# A strand-pairing minibinder against a DUF3850 domain

## Starting design and its placement

The target is a DUF3850 domain-containing protein from Enterococcaceae; DUF marks a domain of unknown function. The binder is an 82-residue minibinder. Structures and reported effects on binding alike come from computation, not from experiment, so whether any of these designs really binds is unknown.

Target sequence: MKDIRYKNQRIVHDLKIDPRYFRDLELGSKTFEVRKDDRPFRINDMLLLQSFDVKNQEYTGSTVFASVVGIFGRADHEKDYVKEGYVILSIEIIKTRYVMD

Starting binder sequence: GPPIRVRVTDAEDQTVEVYVADNTVYVVFRNNGELRAFEFELPEDEAYDVDVFFRSEDGDLDLVIIIRNADGEIVVRLEVEQ

Co-folded model of the target and the binder:
Amino acid sequence: MKDIRYKNQRIVHDLKIDPRYFRDLELGSKTFEVRKDDRPFRINDMLLLQSFDVKNQEYTGSTVFASVVGIFGRADHEKDYVKEGYVILSIEIIKTRYVMD
Amino acid sequence: GPPIRVRVTDAEDQTVEVYVADNTVYVVFRNNGELRAFEFELPEDEAYDVDVFFRSEDGDLDLVIIIRNADGEIVVRLEVEQ
Repeated sequence: MKDIRYKNQRIVHDLKIDPRYFRDLELGSKTFEVRKDDRPFRINDMLLLQSFDVKNQEYTGSTVFASVVGIFGRADHEKDYVKEGYVILSIEIIKTRYVMD
Repeated sequence: GPPIRVRVTDAEDQTVEVYVADNTVYVVFRNNGELRAFEFELPEDEAYDVDVFFRSEDGDLDLVIIIRNADGEIVVRLEVEQ
């Protein structure tokens, strides 16, 4: 029997994203998320980003599943570059799912 | 490379999503109100069957994850209680 490497369970933060930013993430031109620091984001947590059309108040069905690999904005010297109460999350995209209209 | 085949069976009021990337399987579901992911790195030199379903246990639904190798042997059996 071959060894199976697995990590224990990880917390997933479920977040809405604008469809325009979903496309940027899918294309790889955007590798970060700017978020209100309103929950205990940690490196190695995961994000489930769900594309949400604010105008129509509905999910499009498209998603990005990603890992948090960095957090910027909590250290005192970082706060000069990020709006108070916000952080920048560096992410590594694991999988995207696109739902065509 | 050899395939990773995934079969997912949802239950009433319980859903699970499975993602596969770079021979790693991620099983994502909401347990006691909290969304969690279970991560399994699978060797690249063999095919795997991944079965994810719910089983009723003492009035609660437990998530069951079974991964079988190409010989049909179970290499992962995980039951997550609520």

In the starting model, the binder lays strand 4 along an edge of the target. The backbone of binder Leu35 hydrogen-bonds with target Val12, Ala37 with Arg10, Glu39 with Lys7 and Glu41 with Arg5, so the binder's numbering rises as the target's falls. Beside this strand, binder Tyr19, Tyr26 and Val28 cover a mostly hydrophobic patch that includes target Met46, Phe65 and Ile94. Charge pairs surround it: binder Glu17 with target Arg97, Arg30 with Asp14, and Glu39 with Arg10. At the far end, binder Leu42, Pro43, Tyr48, Val75 and Val76 gather around target Ile4, while Asp45 and Glu46 form salt bridges with Lys2.

Each candidate below is compared with the parent, meaning the best design so far. The starting design is the first parent.

## L42F

The mutation replaces Leu42, in the loop after strand 4, with phenylalanine. The leucine side chain rests against target Ile4.

The target is predicted to associate with this candidate about as readily as with the parent, which is retained. Phe42 still touches Ile4. Nearby, binder Pro43 reaches target Lys2 and Leu78 reaches Tyr6, while Glu46 loses its salt bridge with Lys2 and Val75 leaves Ile4. One hydrophobic side chain probably substitutes adequately for another here.

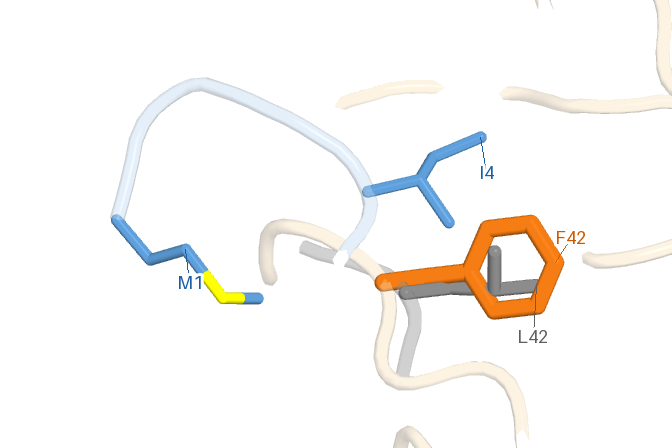
Close-up of L42F, with the old side chain in gray, the new one in orange, and target residues Met1 and Ile4 in blue. These views use one predicted model apiece and draw its polar contacts as dashes; a bond that most other predictions lack is treated as absent in the text.

## I74M

Ile74 lies in strand 7 and has no steady contact with the target. The mutation exchanges it for methionine, another hydrophobic residue.

The predicted interaction between the target and the I74M candidate is essentially unaffected, and the parent stays. Met74 also finds no steady target contact, which is consistent with a conservative change away from the interface.

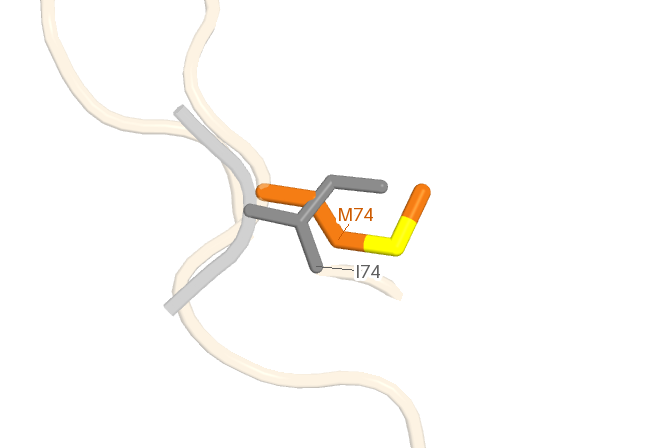
Close-up of I74M, where no target residue is close enough to be drawn.

## L35F and A37G

Both mutations fall in strand 4. Leu35 touches target Val12, Asp14 and Leu48 and shares a backbone hydrogen bond with Val12. Ala37 shares one with Arg10. The candidate carries phenylalanine at 35 and glycine at 37.

The computed verdict is a severely impaired binder, so neither mutation is carried forward. The model gives no trustworthy placement for this candidate, and new contacts cannot be described. The pair may disturb the strand pairing, but the result does not show which mutation matters more.

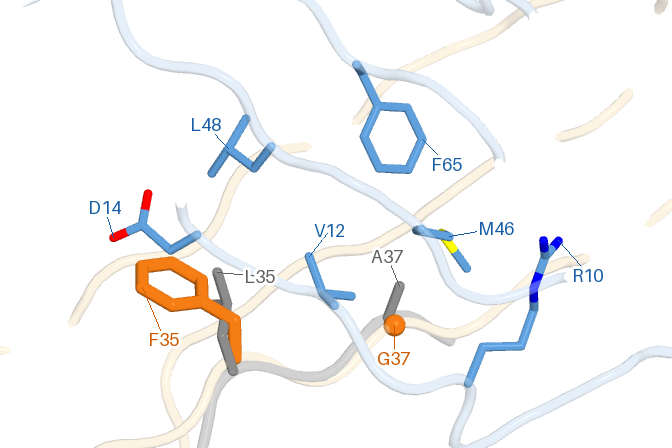
Close-up of L35F and A37G, with target residues Arg10, Val12, Asp14, Met46, Leu48 and Phe65.

## A37L and V75P

Here Ala37 becomes leucine and Val75, in strand 7, becomes proline. Before the change, Ala37 makes its backbone hydrogen bond with target Arg10, and Val75 touches Ile4.

Together these mutations are predicted to render the binder less potent against the target, and the parent is kept. Leu37 contacts Val12 but loses the bond with Arg10, and neighboring Leu35 loses its bond with Val12. Pro75 touches Met1 and gains a backbone hydrogen bond with Ile4. Tyr19 also gains a hydrogen bond to Thr63, while Tyr26 leaves Met46 and Phe38 leaves Gln9. The added bulk at 37 plausibly disrupts the pairing, though the share due to V75P is unresolved.

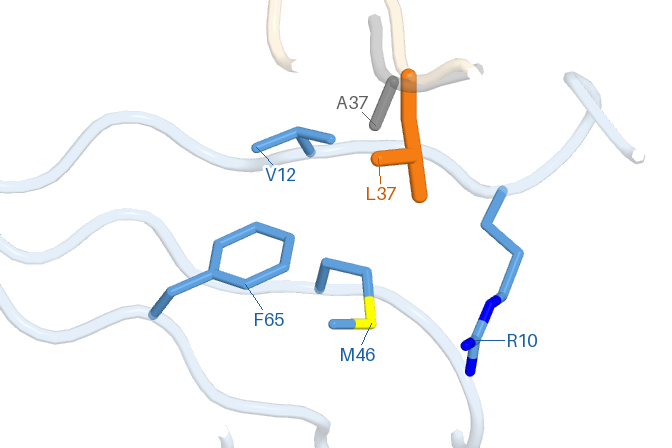
Close-up of A37L, with target residues Arg10, Val12, Met46 and Phe65.

## R36I and A37L

This candidate combines leucine at 37 with isoleucine at 36. In the parent, Arg36 hydrogen-bonds to target Gln9 and lies against Gln9 and Ile11; Ala37 again pairs with Arg10 through its backbone.

Given both mutations, the candidate is expected to fall short of the parent in binding the target. Ile36 has no steady contact. Leu37 reaches Val12 and Phe65, but the backbone bonds of positions 35 and 37 disappear once more. Tyr19 gains a hydrogen bond to Thr63, and the contacts of Tyr26 with Met46 and Phe38 with Gln9 are lost. A larger side chain at 37 again coincides with broken pairing, so bulk there is a reasonable suspect. The parent is unchanged.

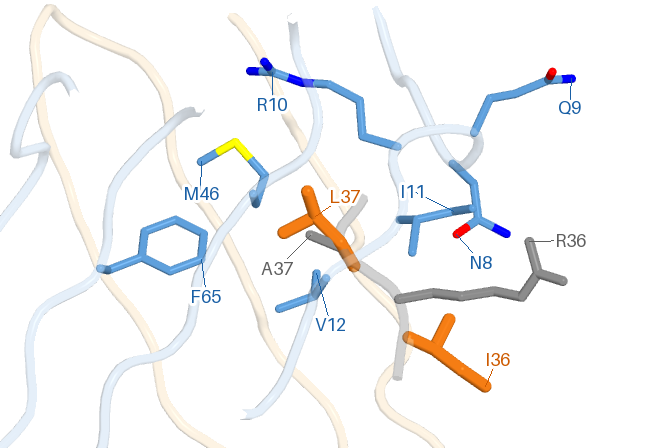
Close-up of A37L and R36I, with target residues Asn8, Gln9, Arg10, Ile11, Val12, Met46 and Phe65.

## E41L

Glu41, near the end of strand 4, meets target Arg5 through a backbone hydrogen bond. The mutation swaps its acidic side chain for a hydrophobic one.

The target is predicted to associate with the E41L candidate about as readily as with the parent, which remains in place. Leu41 only grazes Ile4, the bond with Arg5 is absent, and Glu46 loses its salt bridge with Lys2. From these losses alone a poorer prediction might be expected, so the contacts do not explain the neutral result. The acidic group at 41 does not appear essential.

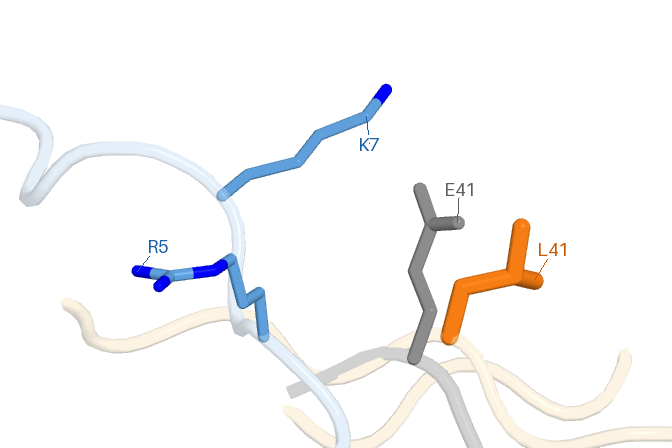
Close-up of E41L, with target residues Arg5 and Lys7.

## V75R

Val75, in strand 7, touches target Ile4. This single mutation replaces it with arginine, which is longer and positively charged.

The interaction between the target and the V75R candidate is predicted to benefit greatly, and V75R enters the parent. Arg75 itself has no steady target contact. Around it, binder Asn69 and Ile74 now reach Met1, while Val76 leaves Ile4. These modest rearrangements do not account for so large a predicted gain, and its cause remains open.

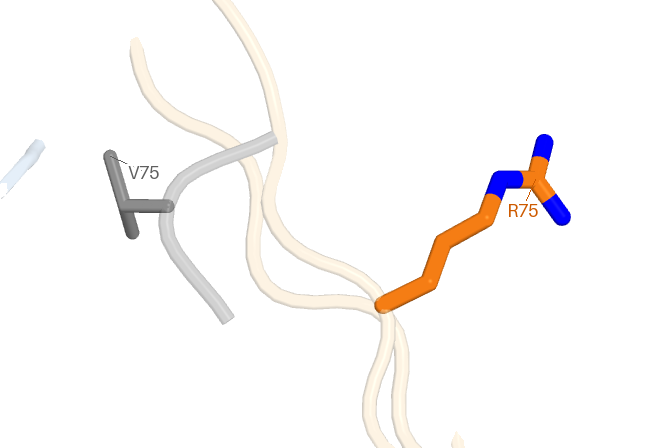
Close-up of V75R, with the old binder laid onto the new pose and no target residue close enough to be drawn.

## Y26L and I67M

Tyr26, in strand 3, covers target Met46, Phe65 and Ile94. Ile67, in strand 6, lies only at the fringe of Met1 and Ile4. The candidate has leucine at 26 and methionine at 67.

The computed verdict is a severely impaired binder, and the parent stands. Leu26 keeps Met46 and Phe65 but not Ile94, and Met67 has no steady contact. The whole pose shifts: Glu17 loses its salt bridge with Arg97, and the backbone bonds of Val18 to Arg97 and Val20 to Lys95 vanish. Arg36 gains contacts with Gln9 and Ile11, and Glu73 gains a backbone bond with Lys2. Loss of the aromatic ring at 26 likely contributes, although I67M is not separated from it.

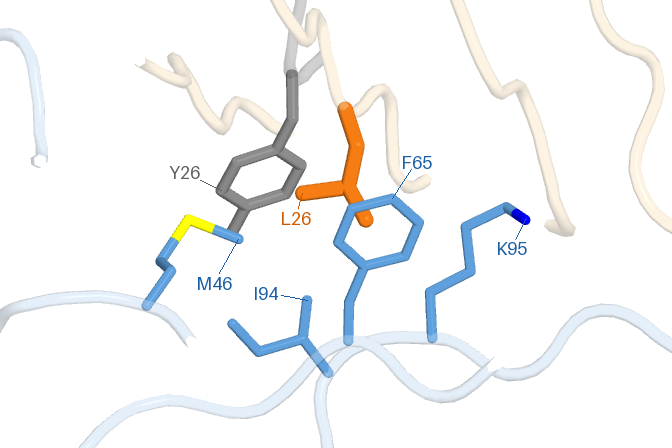
Close-up of Y26L, with target residues Met46, Phe65, Ile94 and Lys95.

## R36V and R55E

In the current parent, Arg36 rests against target Gln9, while Arg55, in strand 5, has no steady contact. The mutations place valine at 36 and glutamate at 55.

This pair is predicted to render the binder more potent at binding the target, and both mutations join V75R in the parent. Val36 makes only marginal contact with Gln9, Arg10, Ile11 and Val12; Glu55 makes none. Removing positive charge may help opposite a target site rich in lysine and arginine, but the contributions of the two mutations cannot be divided.

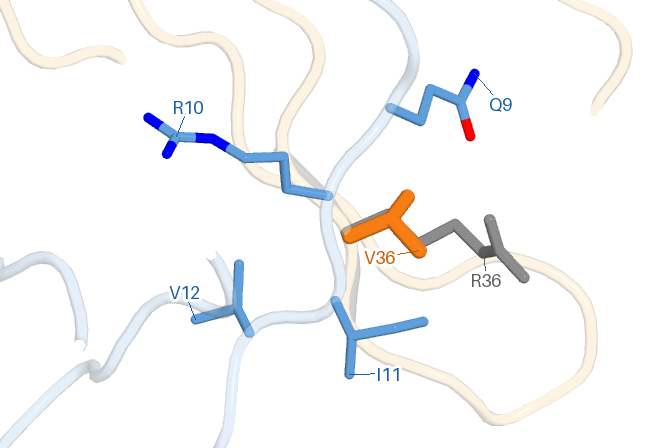
Close-up of R36V, with target residues Gln9, Arg10, Ile11 and Val12.

## L35R and F38R

Both mutations introduce arginine into strand 4. Leu35 contacts target Val12 and Asp14 and keeps its backbone bond with Val12; Phe38 covers Tyr6 and Gln9.

Given this pair, the candidate is expected to fall short of the parent in binding the target. Arg35 retains the backbone bond, touches Leu48 as well, and forms a salt bridge with Asp14. Arg38 keeps Gln9 but loses Tyr6. Glu41 gains a salt bridge with Lys7 and Ile74 touches Ile4, while Glu17 loses its salt bridge with Arg97. Giving up two hydrophobic side chains for positive charges probably outweighs the new charge pairs. The parent is retained.

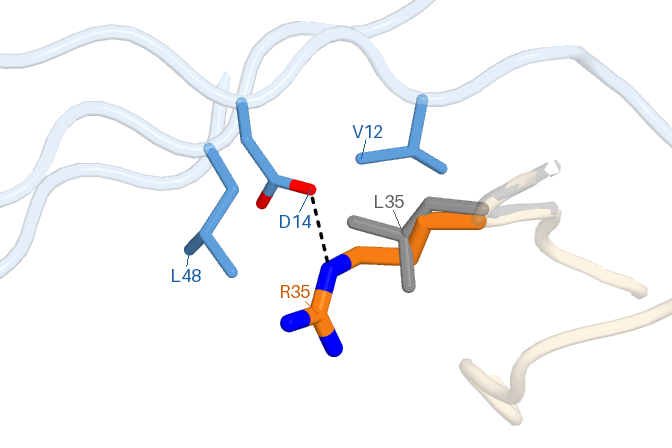
Close-up of L35R, with target residues Val12, Asp14 and Leu48.

## Y26L and F29Y

Leucine at 26 returns, this time with tyrosine at 29. Tyr26 still covers target Met46, Phe65 and Ile94; Phe29, also in strand 3, makes only slight contact with Gln9.

The target is predicted to associate with this candidate far less readily than with the parent, so neither mutation is kept. Tyr29 gains a hydrogen bond to Gln9 and lies against it, but Leu26 again misses Ile94. Glu17 trades its salt bridge with Arg97 for contact with Tyr98, Tyr19 leaves Lys95, and Val20 loses its backbone bond to Lys95. The binder's own Ile4 gains a backbone bond to target Arg97, and its Val6 touches Val99. The missing aromatic ring at 26 is again a plausible cause.

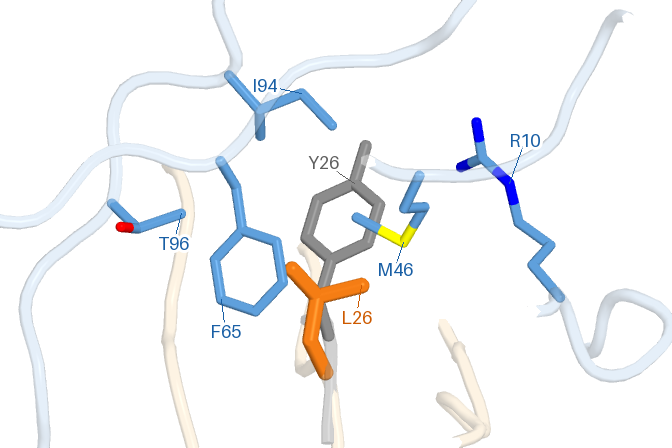
Close-up of Y26L, with target residues Arg10, Met46, Phe65, Ile94 and Thr96.

## Y26N and E41D

Tyr26 now becomes asparagine, and Glu41 becomes aspartate, which keeps the charge on a shorter side chain. Their starting roles are unchanged: Tyr26 covers Met46, Phe65 and Ile94, and Glu41 shares a backbone bond with Arg5.

The predicted interaction between the target and this candidate suffers heavily, and the parent stays. Asp41 preserves the bond with Arg5. Asn26 touches only Phe65, losing Met46 and Ile94. A small polar side chain is probably a poor replacement for tyrosine over this hydrophobic patch.

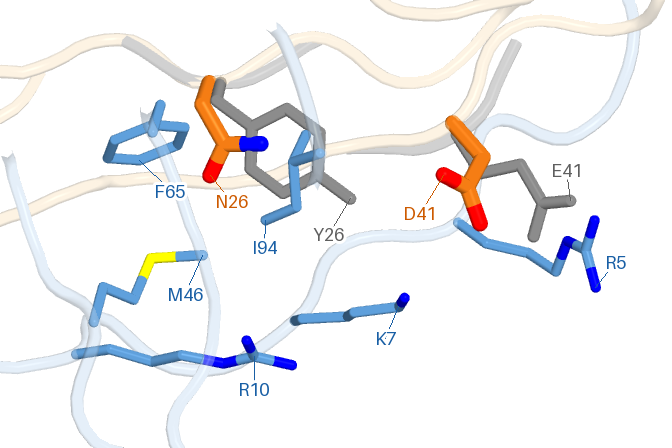
Close-up of Y26N and E41D, with target residues Arg5, Lys7, Arg10, Met46, Phe65 and Ile94.

## E39F and E41T

Glu39 forms salt bridges with target Lys7 and Arg10 and a backbone bond with Lys7. Glu41 has its backbone bond with Arg5. The candidate carries phenylalanine at 39 and threonine at 41.

The computed verdict is an impaired binder, and both mutations are dropped. Phe39 shifts its backbone bond to Asn8 and touches Asn8, Gln9 and Arg10. Thr41 has no steady contact, Val20 loses its backbone bond to Lys95, and Phe40 leaves Tyr6. Loss of the negative charge facing Lys7 and Arg10 is the likeliest contributor.

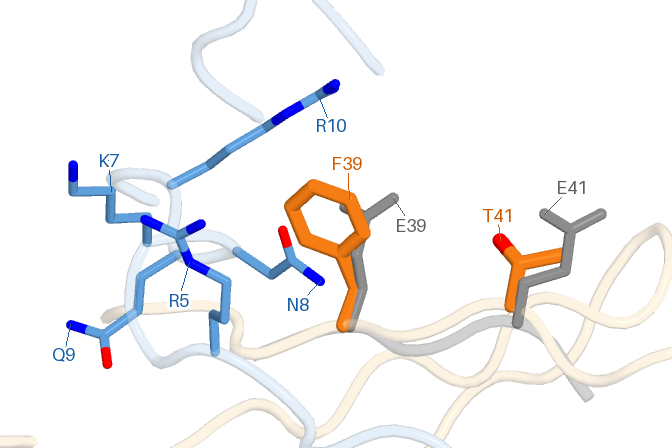
Close-up of E39F and E41T, with target residues Arg5, Lys7, Asn8, Gln9 and Arg10.

## A37I and E41Q

Ala37, bonded through its backbone with target Arg10, becomes isoleucine. Glu41, bonded likewise with Arg5, becomes glutamine.

Together these mutations are predicted to render the binder far less potent at binding the target, and the parent is unchanged. Both backbone bonds survive. Ile37 even touches Arg10, Val12, Met46 and Phe65, and Pro43 reaches Asp3. Against this, Val20 loses its bond to Lys95, Glu34 leaves Ile11 and Phe38 leaves Gln9. The extra bulk at 37 may displace neighboring parts of the interface, despite its own added contacts.

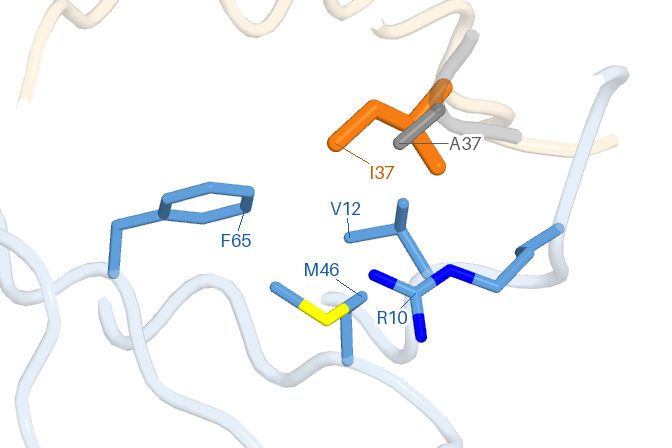
Close-up of A37I, with target residues Arg10, Val12, Met46 and Phe65.

## V76L

Val76, in strand 7, touches target Tyr6 in the current parent. The mutation makes this hydrophobic side chain slightly larger.

Given V76L, the candidate is expected to equal the parent in binding the target, and the parent is retained. Leu76 loses steady contact with Tyr6, suggesting that this peripheral touch contributes little.

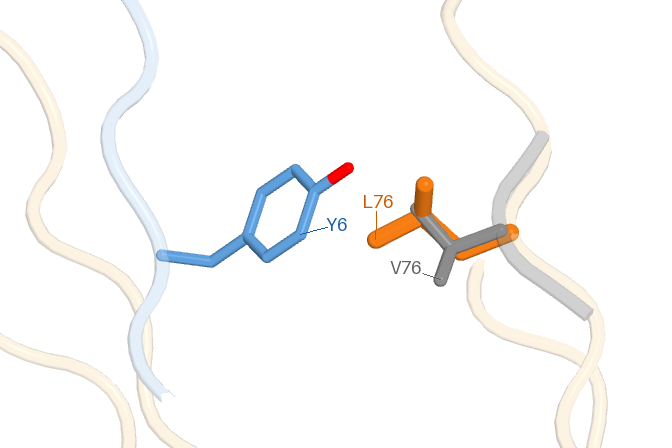
Close-up of V76L, with target residue Tyr6.

## A47T

Ala47 sits in the loop before strand 5, without steady target contact. Threonine adds a hydroxyl group and some size.

The target is predicted to associate with the A47T candidate about as readily as with the parent, which stays. Thr47 also makes no steady contact, as would fit a position outside the interface.

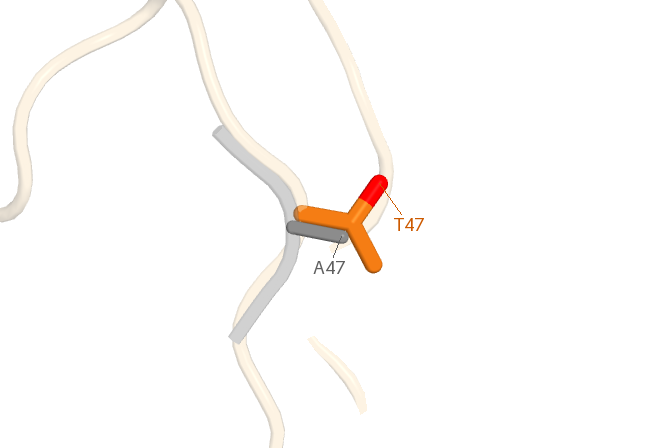
Close-up of A47T, where no target residue is close enough to be drawn.

## Y19F and Y48F

Each mutation removes a tyrosine hydroxyl while keeping the ring. Tyr19, in strand 2, lies against target Phe65 and Lys95; Tyr48, in strand 5, touches Met1.

The interaction between the target and this candidate is predicted to benefit, and both mutations enter the parent. Phe19 contacts Leu48 and Arg97 as well as Phe65 and Lys95. Phe48 retains only a faint contact with Met1, and Pro43 reaches Asp3. The less polar ring at 19 may suit its mixed surroundings better, but the effect of Y48F is not isolated.

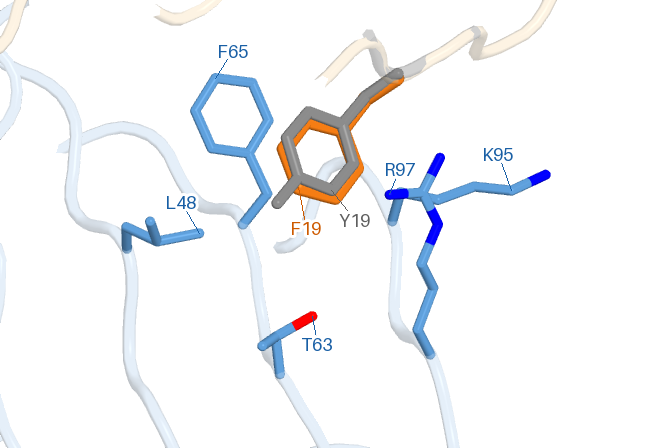
Close-up of Y19F, with target residues Leu48, Thr63, Phe65, Lys95 and Arg97.

## L35F and E41A

Phenylalanine at 35 is paired here with alanine at 41. Leu35 contacts target Val12 and Asp14 and holds its backbone bond with Val12; Glu41 holds its own with Arg5.

The computed verdict is a severely impaired binder, and the parent stands. Both backbone bonds persist, but Phe35 touches only Val12. Val18 loses its bond to Arg97, and Phe19 exchanges Leu48 and Arg97 for Ile94. Glu17 touches Phe65 and Val36 touches Gln9. The larger ring at 35 probably fits less well than leucine, with any share from E41A unresolved.

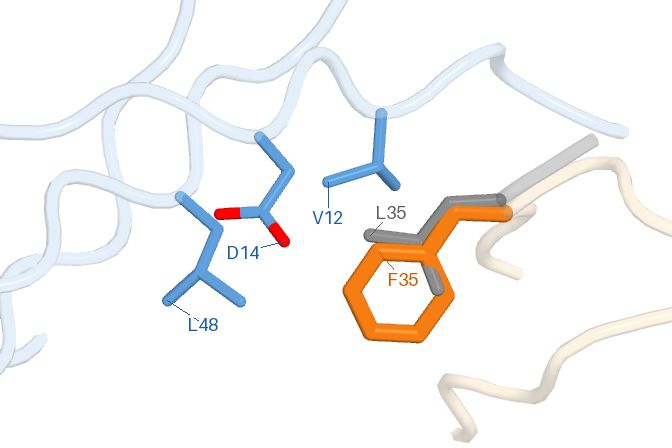
Close-up of L35F, with target residues Val12, Asp14 and Leu48.

## Final design

The best design overall carries V75R, R36V, R55E, Y19F and Y48F. It is predicted to bind far better than the starting design.

Final binder sequence: GPPIRVRVTDAEDQTVEVFVADNTVYVVFRNNGELVAFEFELPEDEAFDVDVFFESEDGDLDLVIIIRNADGEIRVRLEVEQ

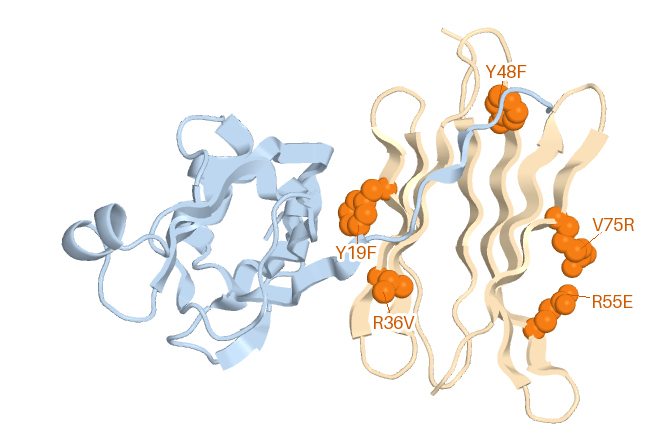
The whole final complex, with the target in pale blue, the binder in pale orange, and the side chains that differ from the start as orange spheres.

## What this target wants from a binder

The predictions favor a strand that pairs with target residues Arg5 to Val12, supported by an aromatic and hydrophobic face over Met46, Leu48, Phe65 and Ile94. Binder position 26 calls for tyrosine: leucine and asparagine there both accompany large predicted losses, though always beside a second mutation. Position 19 favors an aromatic ring, with phenylalanine preferred in the one pair that tests it.

Within the pairing strand, position 35 favors leucine over phenylalanine or arginine, and position 37 favors small alanine. Leucine and isoleucine at 37 both coincide with predicted losses, as does glycine, so neither added bulk nor greater flexibility looks helpful. These results all come from combined mutations. Phenylalanine at 38 also seems worth keeping, although its replacement is tested only alongside L35R.

Charge should complement the target. Glutamate at 39 faces Lys7 and Arg10, and glutamate at 17 faces Arg97; arginine at 30 suits Asp14. Position 41 is more forgiving, since leucine alone is predicted to be neutral there. Valine at 36 is favored together with glutamate at 55, whereas isoleucine at 36 appears only beside the suspect A37L.

At the periphery, positions 42, 47, 74 and 76 tolerate the single conservative changes tested. Arginine at 75 is strongly favored on its own, even though its contacts do not reveal why. Overall, the predictions advise against trimming the aromatic at 26, enlarging 37, or giving up the acidic side chain at 39.